# Editing a minibinder against YbeY

The target is the endoribonuclease YbeY from a Gammaproteobacteria bacterium: MTMRLDLQQAVEAEDLPEEHDFQRWCEAALVAAGQETAVELTIRLCDNAEIQQLNRDFRGKDKPTNVLSFPFEALPIDPLQLLDAYAGDTAQLDLPLLGDIVMAPEVIAAEAQAQGKMLHDHFAHMSIHGVLHLLGYDHSKSTDAEAMERLEIDILHGLGIANPYNYIADSG

The starting binder has 69 residues: SIIKILAKYARRYSPGMLYIALSELFKDDPKQSEKLRRFARAYPEGGDESKKEALEILAELLEEDDDDQ

Structure prediction before any mutation:
């Protein structure tokens, strides 16, 4: 086990993936990105009003969206200060938190239907996309979504999920 | 101290989840709600020292309005 998932269901919806599905998808993304130490990740499934509030207040866009990622950011710690903090602060059972992925199942389901995708496949793609964002892949690549999309395709392929971008390489 | 408690729990909650919880807590307090909105605007998706500044705003917000002194 390389990841501890905290799945929070703040909305009732049908045909949601099971917790083990999210676990499998997120672990695959972590492994593909070279993350080997145990981490914690939160996935929160919420209604459109909640994700709209987050999208408005953090991104300036007053409308629902499919997924938002919030990386965990620890305070900057001087290495010498880190040594002292470990010596004196034993109340922490260090569970390095990557961050939160907030998803709106209603938006995701509508997208999957409009795009002709299996609902679970679209959830898998959004979950992997969210994990890669938390890891900073989009920011560290040459400003291009192509590299991130290629990694997503490879991860999904290893999970048995078709290319979500419908890219037709020369073989069709 | 609220700052110490938040630092301890910040390892389990990101700013988005904290924002949701705090917005409910302060929904009837316009002064604290405005500080919370400033926190969200200062906490960019990606960042450097802007995230540090946002955390300082959050700490001030949780001290209520004792900064009148």
């Amino acid at each position: 086990m390389t990841m501890r998932l905290d799945l929070q269901q703040a909305v009732e919806a049908e045909d949601l993936p099971e917790e083990h599905d999210f676990q499998r998808w997120c672990e695959a993304a972590l492994v593909a990105a070279g993350q080997e130490t145990a981490v914690e990740l939160t996935i929160r499934l919420c209604d459109n009003a909640e994700i709209q509030q987050l999208n408005r207040d953090f991104r300036g866009k007053d409308k629902p969206t499919n997924v938002l990622s919030f990386p965990f950011e620890a305070l900057p710690i001087d290495p010498l200060q880190l040594l002292d903090a470990y010596a004196g602060d034993t109340a922490q059972l260090d569970l390095p938190l990557l961050g939160d992925i907030v998803m709106a199942p209603e938006v995701i389901a509508a997208e999957a239907q409009a795009q002709g995708k299996m609902l679970h496949d679209h959830f898998a793609h959004m979950s992997i996309h969210g994990v890669l964002h938390l890891l900073g892949y989009d920011h560290s690549k040459s400003t291009d979504a192509e590299a991130m999309e290629r990694l997503e395709i490879d991860i999904l392929h290893g999970l048995g999920i078709a290319n979500p971008y419908n890219y037709i390489a020369d073989s069709g | 101290s609220i700052i110490k408690i938040l630092a301890k729990y910040a390892r389990r909650y990101s700013p988005g989840m904290l924002y949701i919880a705090l917005s409910e807590l302060f929904k009837d307090d316009p002064k604290q709600s405005e500080k919370l909105r400033r926190f969200a605007r200062a906490y960019p998706e990606g960042g450097d020292e802007s995230k540090k500044e946002a955390l300082e705003i959050l700490a001030e917000l949780l001290e209520e309005d004792d900064d009148d002194q």

The target site combines a helical patch (Glu50, Leu54, Asp57, Phe58), strands (Thr42, Arg44, Phe70, Asp100) and a loop (Glu73, Leu75, Pro76). All structures and binding outcomes here are computational predictions, and none has been measured.

Each mutant is made from, and compared with, the best design so far, called the template. Edited residues belong to the binder, and their contact partners to the target.

## Ala10Phe

Q: Ala10, in the binder's first helix, only grazes target Phe72. What does phenylalanine do there?

A: The edit is predicted to be neutral and is not kept. The larger ring finds no steady partner.

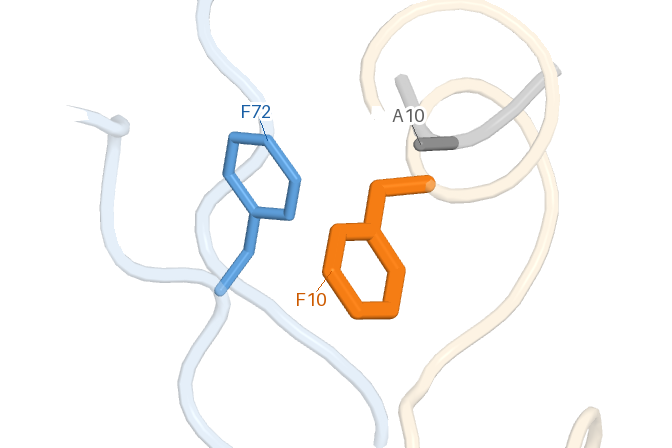
Ala10Phe near target Phe72, with the old side chain gray, the new one orange and target residues blue. Here and below, any dashes link polar atoms that lie close in one sampled model; the description keeps to bonds found in a majority of the models.

## Met17Leu

Q: Met17, in helix 2, rests against target Arg44 and Asp100. How does leucine compare?

A: It ranks better and becomes the template. Leu17 keeps both partners and adds Thr42, while binder Ala59 reaches target Pro76. A branched, less flexible side chain may sit more snugly against these strands.

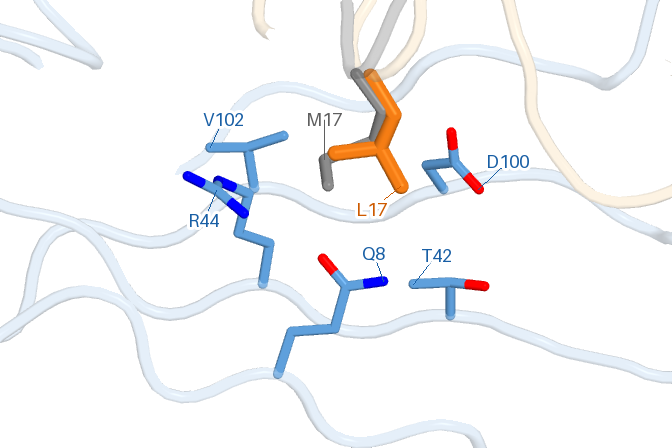
Met17Leu, overlaid, with target Thr42, Arg44 and Asp100.

## Leu17Met, Ala40Val and Leu55Ile

Q: Leu17 touches target Thr42, Arg44 and Asp100; Ala40, in helix 3, touches Asp57 and Phe58; Leu55, in helix 4, touches Pro76. What if all three change?

A: The mutant scores below the template, with no reliable placement on the target. Undoing Met17Leu could contribute, as could putting beta-branched residues into helices, but the effects cannot be separated.

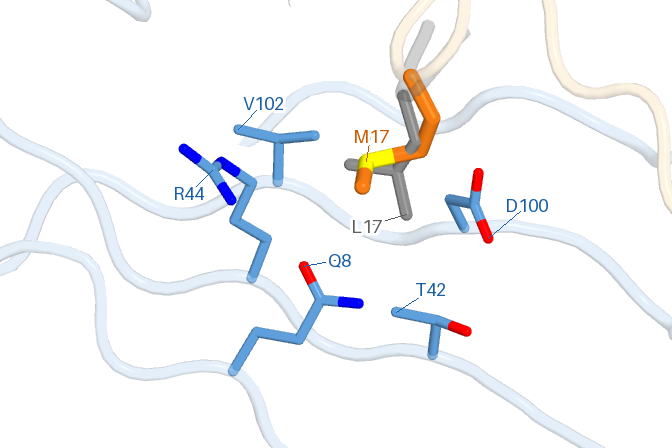
Leu17Met with target Thr42, Arg44 and Asp100.

## Leu6Val

Q: Leu6, in helix 1, has no steady target partner. Does shortening it matter?

A: The ranking hardly moves, so the template stays. Val6 also lacks a partner. Elsewhere, binder Leu55 gains target Leu75, while binder Pro15 and Tyr43 lose contact with Glu73.

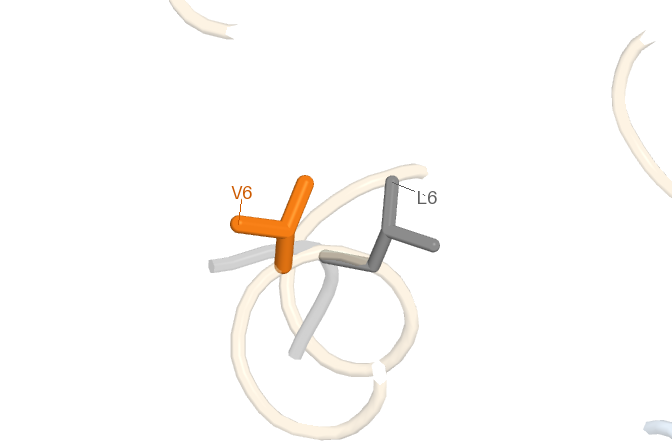
Leu6Val, overlaid, with no target residue close enough to draw.

## Ala10Gly

Q: In this template, Ala10 leans on target Leu75. What happens without its methyl group?

A: The mutant ranks about level and is set aside. Gly10 has no steady contact, and binder Pro15 and Ala59 lose target Glu73 and Pro76. With phenylalanine also neutral, position 10 appears tolerant.

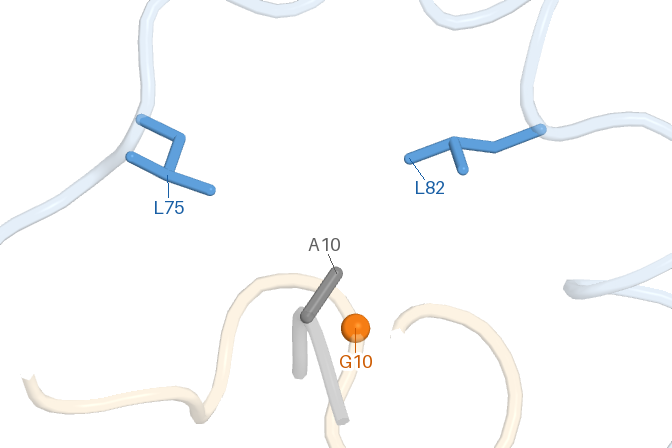
Ala10Gly near target Leu75 and Leu82.

## Ala40Gln

Q: Ala40 lies against target Asp57 and Phe58. How does a longer, polar side chain fare?

A: It ranks far worse, and its binding mode is uncertain. Helix 3 probably approaches too closely to accommodate glutamine, which would also fit the earlier mutant containing Val40.

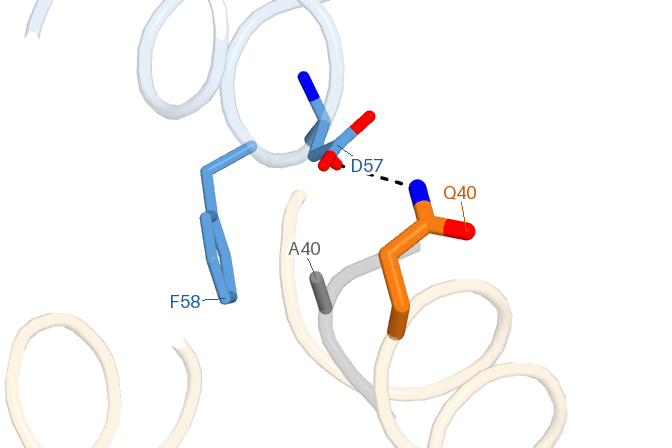
Ala40Gln beside target Asp57 and Phe58.

## Pro15Ala

Q: Pro15, at the start of helix 2, touches target Glu73. What does alanine bring?

A: The edit is predicted to be beneficial and is carried forward. Ala15 contacts Phe58 instead, although binder Leu55 loses target Pro76. Removing the proline ring may let a methyl group settle against the aromatic surface.

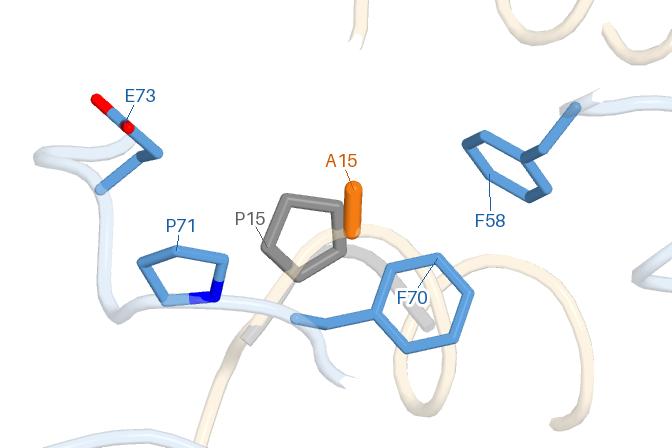
Pro15Ala with target Phe58, Phe70, Pro71 and Glu73.

## Arg12Ser, Gly16Met and Ile20Tyr

Q: Arg12, in helix 1, forms salt bridges with target Asp6 and Glu40. In helix 2, Gly16 brushes Leu54, Phe58 and Phe70, and Ile20 meets Glu50 and Leu54. What follows from replacing all three?

A: The mutant underperforms badly in silico, without a dependable docking position. Lost charge pairing and crowding along helix 2 are both plausible, but no single edit can be blamed.

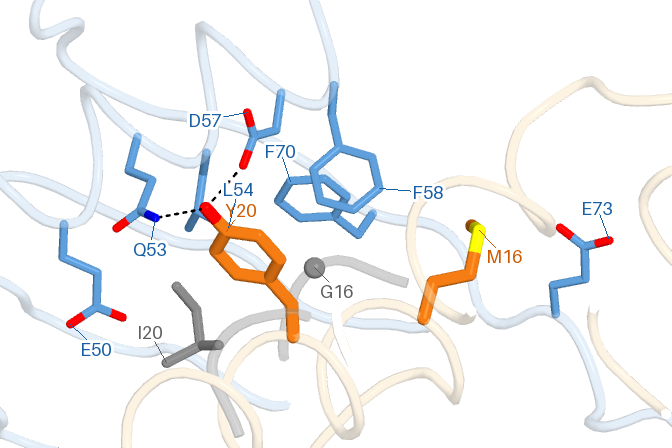
Ile20Tyr and Gly16Met near target Glu50, Leu54, Phe58 and Phe70.

## Glu63Arg

Q: Glu63, in helix 4, makes no lasting target contact. Does reversing its charge register?

A: The predicted effect is neutral, and Glu63 stays. Arginine only skims target Gln81, suggesting a peripheral position.

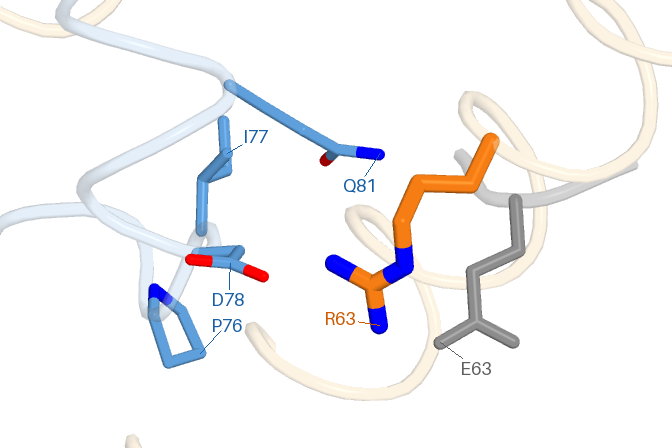
Glu63Arg near target Pro76, Ile77, Asp78 and Gln81.

## Tyr19Met

Q: Tyr19, in helix 2, lies across target Gln53, Leu54, Asp57 and Phe58 and hydrogen-bonds to Asp57. What about methionine?

A: It scores far below the template, and the complex is no longer convincingly modelled. Methionine is hydrophobic but offers neither the broad ring nor the hydroxyl, and both may matter here.

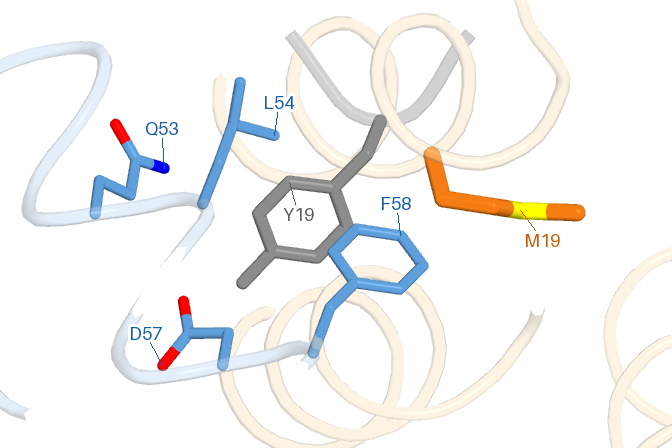
Tyr19Met, placed on the template's pose, with target Gln53, Leu54, Asp57 and Phe58.

## Arg12Asp, Ile20Leu and Asp66Ser

Q: Arg12 pairs with target Asp6 and Glu40, Ile20 touches Glu50 and Leu54, and Asp66, in helix 4, has no steady partner. How do these edits fare together?

A: They are predicted to be strongly deleterious, leaving the binder's position unresolved. Asp12 would face two like charges, so repulsion is a reasonable suspect, though the other edits may contribute.

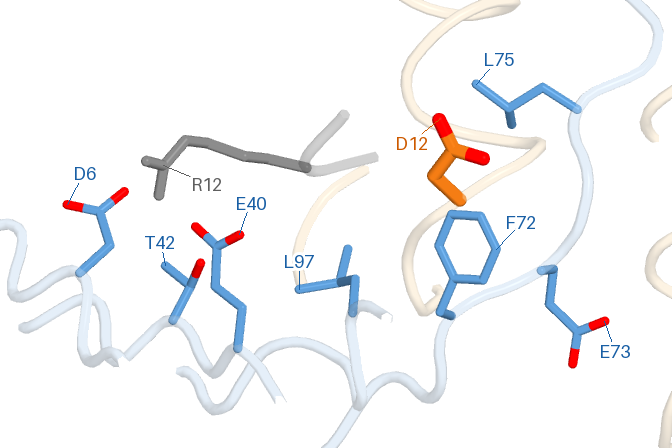
Arg12Asp, placed on the template's pose, near target Asp6, Glu40 and Thr42.

## Arg12Tyr

Q: What if Arg12, with its bridges to target Asp6 and Glu40, alone becomes tyrosine?

A: This mutant ranks far worse, with no trustworthy arrangement of the pair. Tyrosine supplies bulk without charge, suggesting that these acidic residues call for a positive partner.

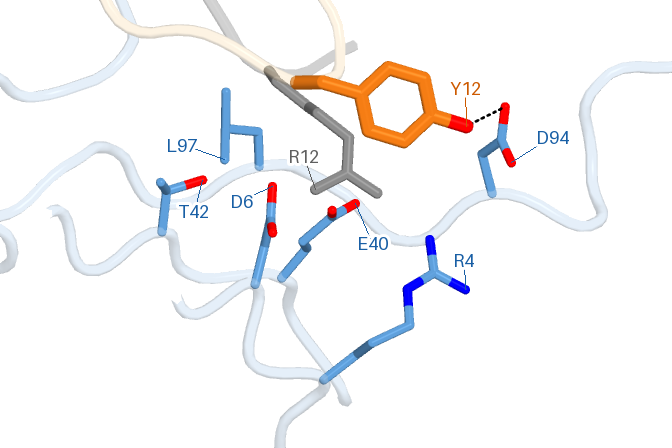
Arg12Tyr near target Asp6, Glu40 and Asp94.

## Ser14Asp

Q: Ser14, in the loop before helix 2, touches target Phe70 and hydrogen-bonds to Asp100, including through backbone. What does aspartate do?

A: It falls far below the template, and its placement is doubtful. Swapping a small hydrogen-bond donor for a carboxylate probably sets negative charge against Asp100.

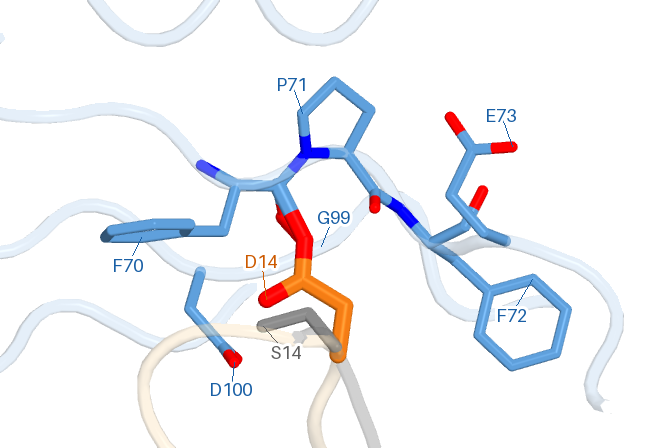
Ser14Asp beside target Phe70 and Asp100.

## Leu6Val, Lys8Tyr and Lys52Gln

Q: Leu6 now lightly touches target Ile77 and Leu82. Lys8, in helix 1, and Lys52, in helix 4, lack steady partners. What comes of editing all three?

A: The mutant outperforms the template in silico and replaces it. None of the new residues holds a steady target contact, so contacts do not explain the gain. Leu6Val alone was neutral on an earlier template, and credit remains with the group.

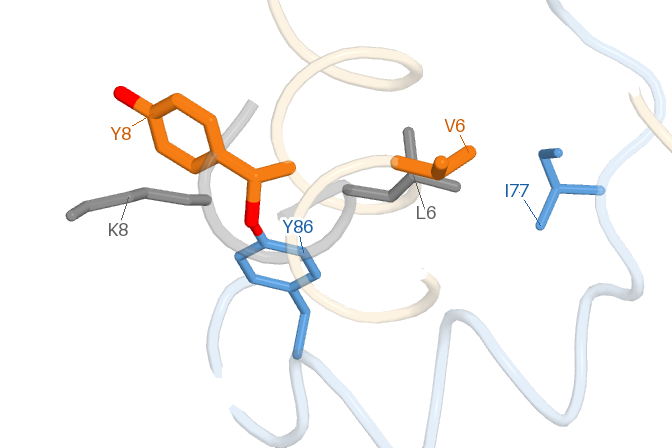
Lys8Tyr and Leu6Val near target Ile77 and Tyr86.

## Arg12Gly

Q: Arg12 now bridges to target Glu40 only. What happens when its side chain is removed?

A: The mutant ranks far worse. The binder shifts, leaving Gly12 faintly touching the target loop from Phe72 to Leu75. Binder Tyr13 loses a hydrogen bond to target Gln8, and new contacts from binder Tyr19 to Leu54 and Tyr43 to Glu73 do not compensate. Every replacement tried at position 12 removes the positive charge, which may help orient the binder.

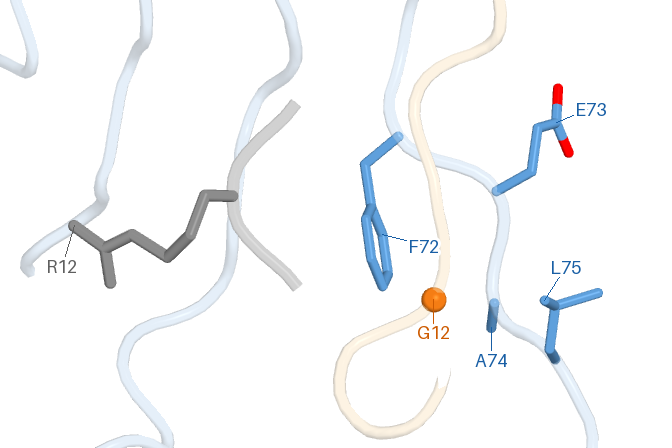
Arg12Gly, overlaid, with target Phe72, Glu73, Ala74 and Leu75.

## Ile20Phe

Q: Ile20 sits against target Glu50 and Leu54. How does phenylalanine fare?

A: The prediction is strongly deleterious. Phe20 keeps Glu50 but loses Leu54, although binder Tyr43 gains target Glu73. The ring may be too bulky to nestle against this helix.

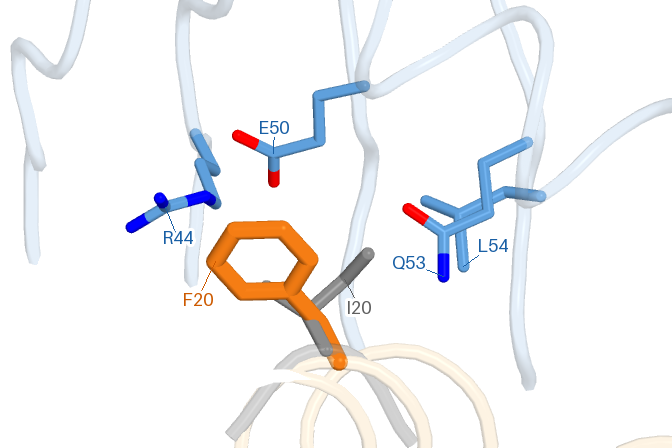
Ile20Phe with target Arg44, Glu50, Gln53 and Leu54.

## Ile20Val

Q: Ile20 still sits against target Glu50 and Leu54. How does valine fare?

A: It ranks far better and becomes the template. Val20 keeps both partners, while binder Tyr19 trades target Gln53 for Leu54. One carbon fewer may let helix 2 seat more closely. That fits the phenylalanine result and the combinations containing Tyr20 or Leu20.

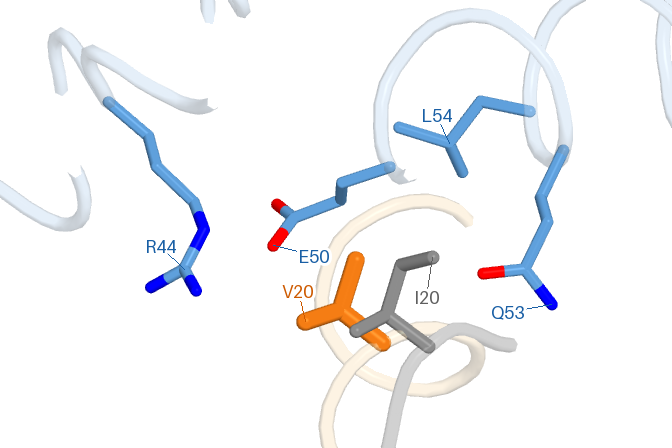
Ile20Val with target Arg44, Glu50, Gln53 and Leu54.

## The final design

The best design carries Leu6Val, Lys8Tyr, Pro15Ala, Met17Leu, Ile20Val and Lys52Gln. It ranks far better than the start, with a confidently predicted interface.

Its sequence is: SIIKIVAYYARRYSAGLLYVALSELFKDDPKQSEKLRRFARAYPEGGDESKQEALEILAELLEEDDDDQ

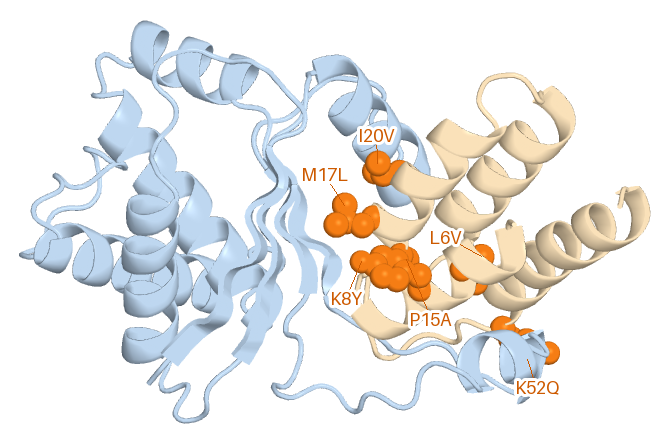
The final complex, with the target pale blue, the binder pale orange and changed side chains as orange spheres.

## What this target wants

The predictions favor a closely fitted helix 2. On the binder, that means alanine at 15 against target Phe58, leucine at 17 against Arg44 and Asp100, and compact valine at 20 against Glu50 and Leu54. Tyrosine at 19 covers Leu54 and Phe58 while hydrogen-bonding to Asp57.

Around this core, they favor serine at 14 to hydrogen-bond with target Asp100, and small alanine at 40 against Asp57 and Phe58. Arginine is preferred at 12, near target Asp6 and Glu40, although its salt bridges are not steady contacts in the final model. Binder Glu45 and Lys51 add salt bridges to target Arg59 and Glu73, but neither was edited.

Binder positions 6, 10 and 63 appear tolerant. The predictions argue against losing the positive charge at 12, placing an acid at 14, giving up the tyrosine at 19, or adding bulk at 20 or 40.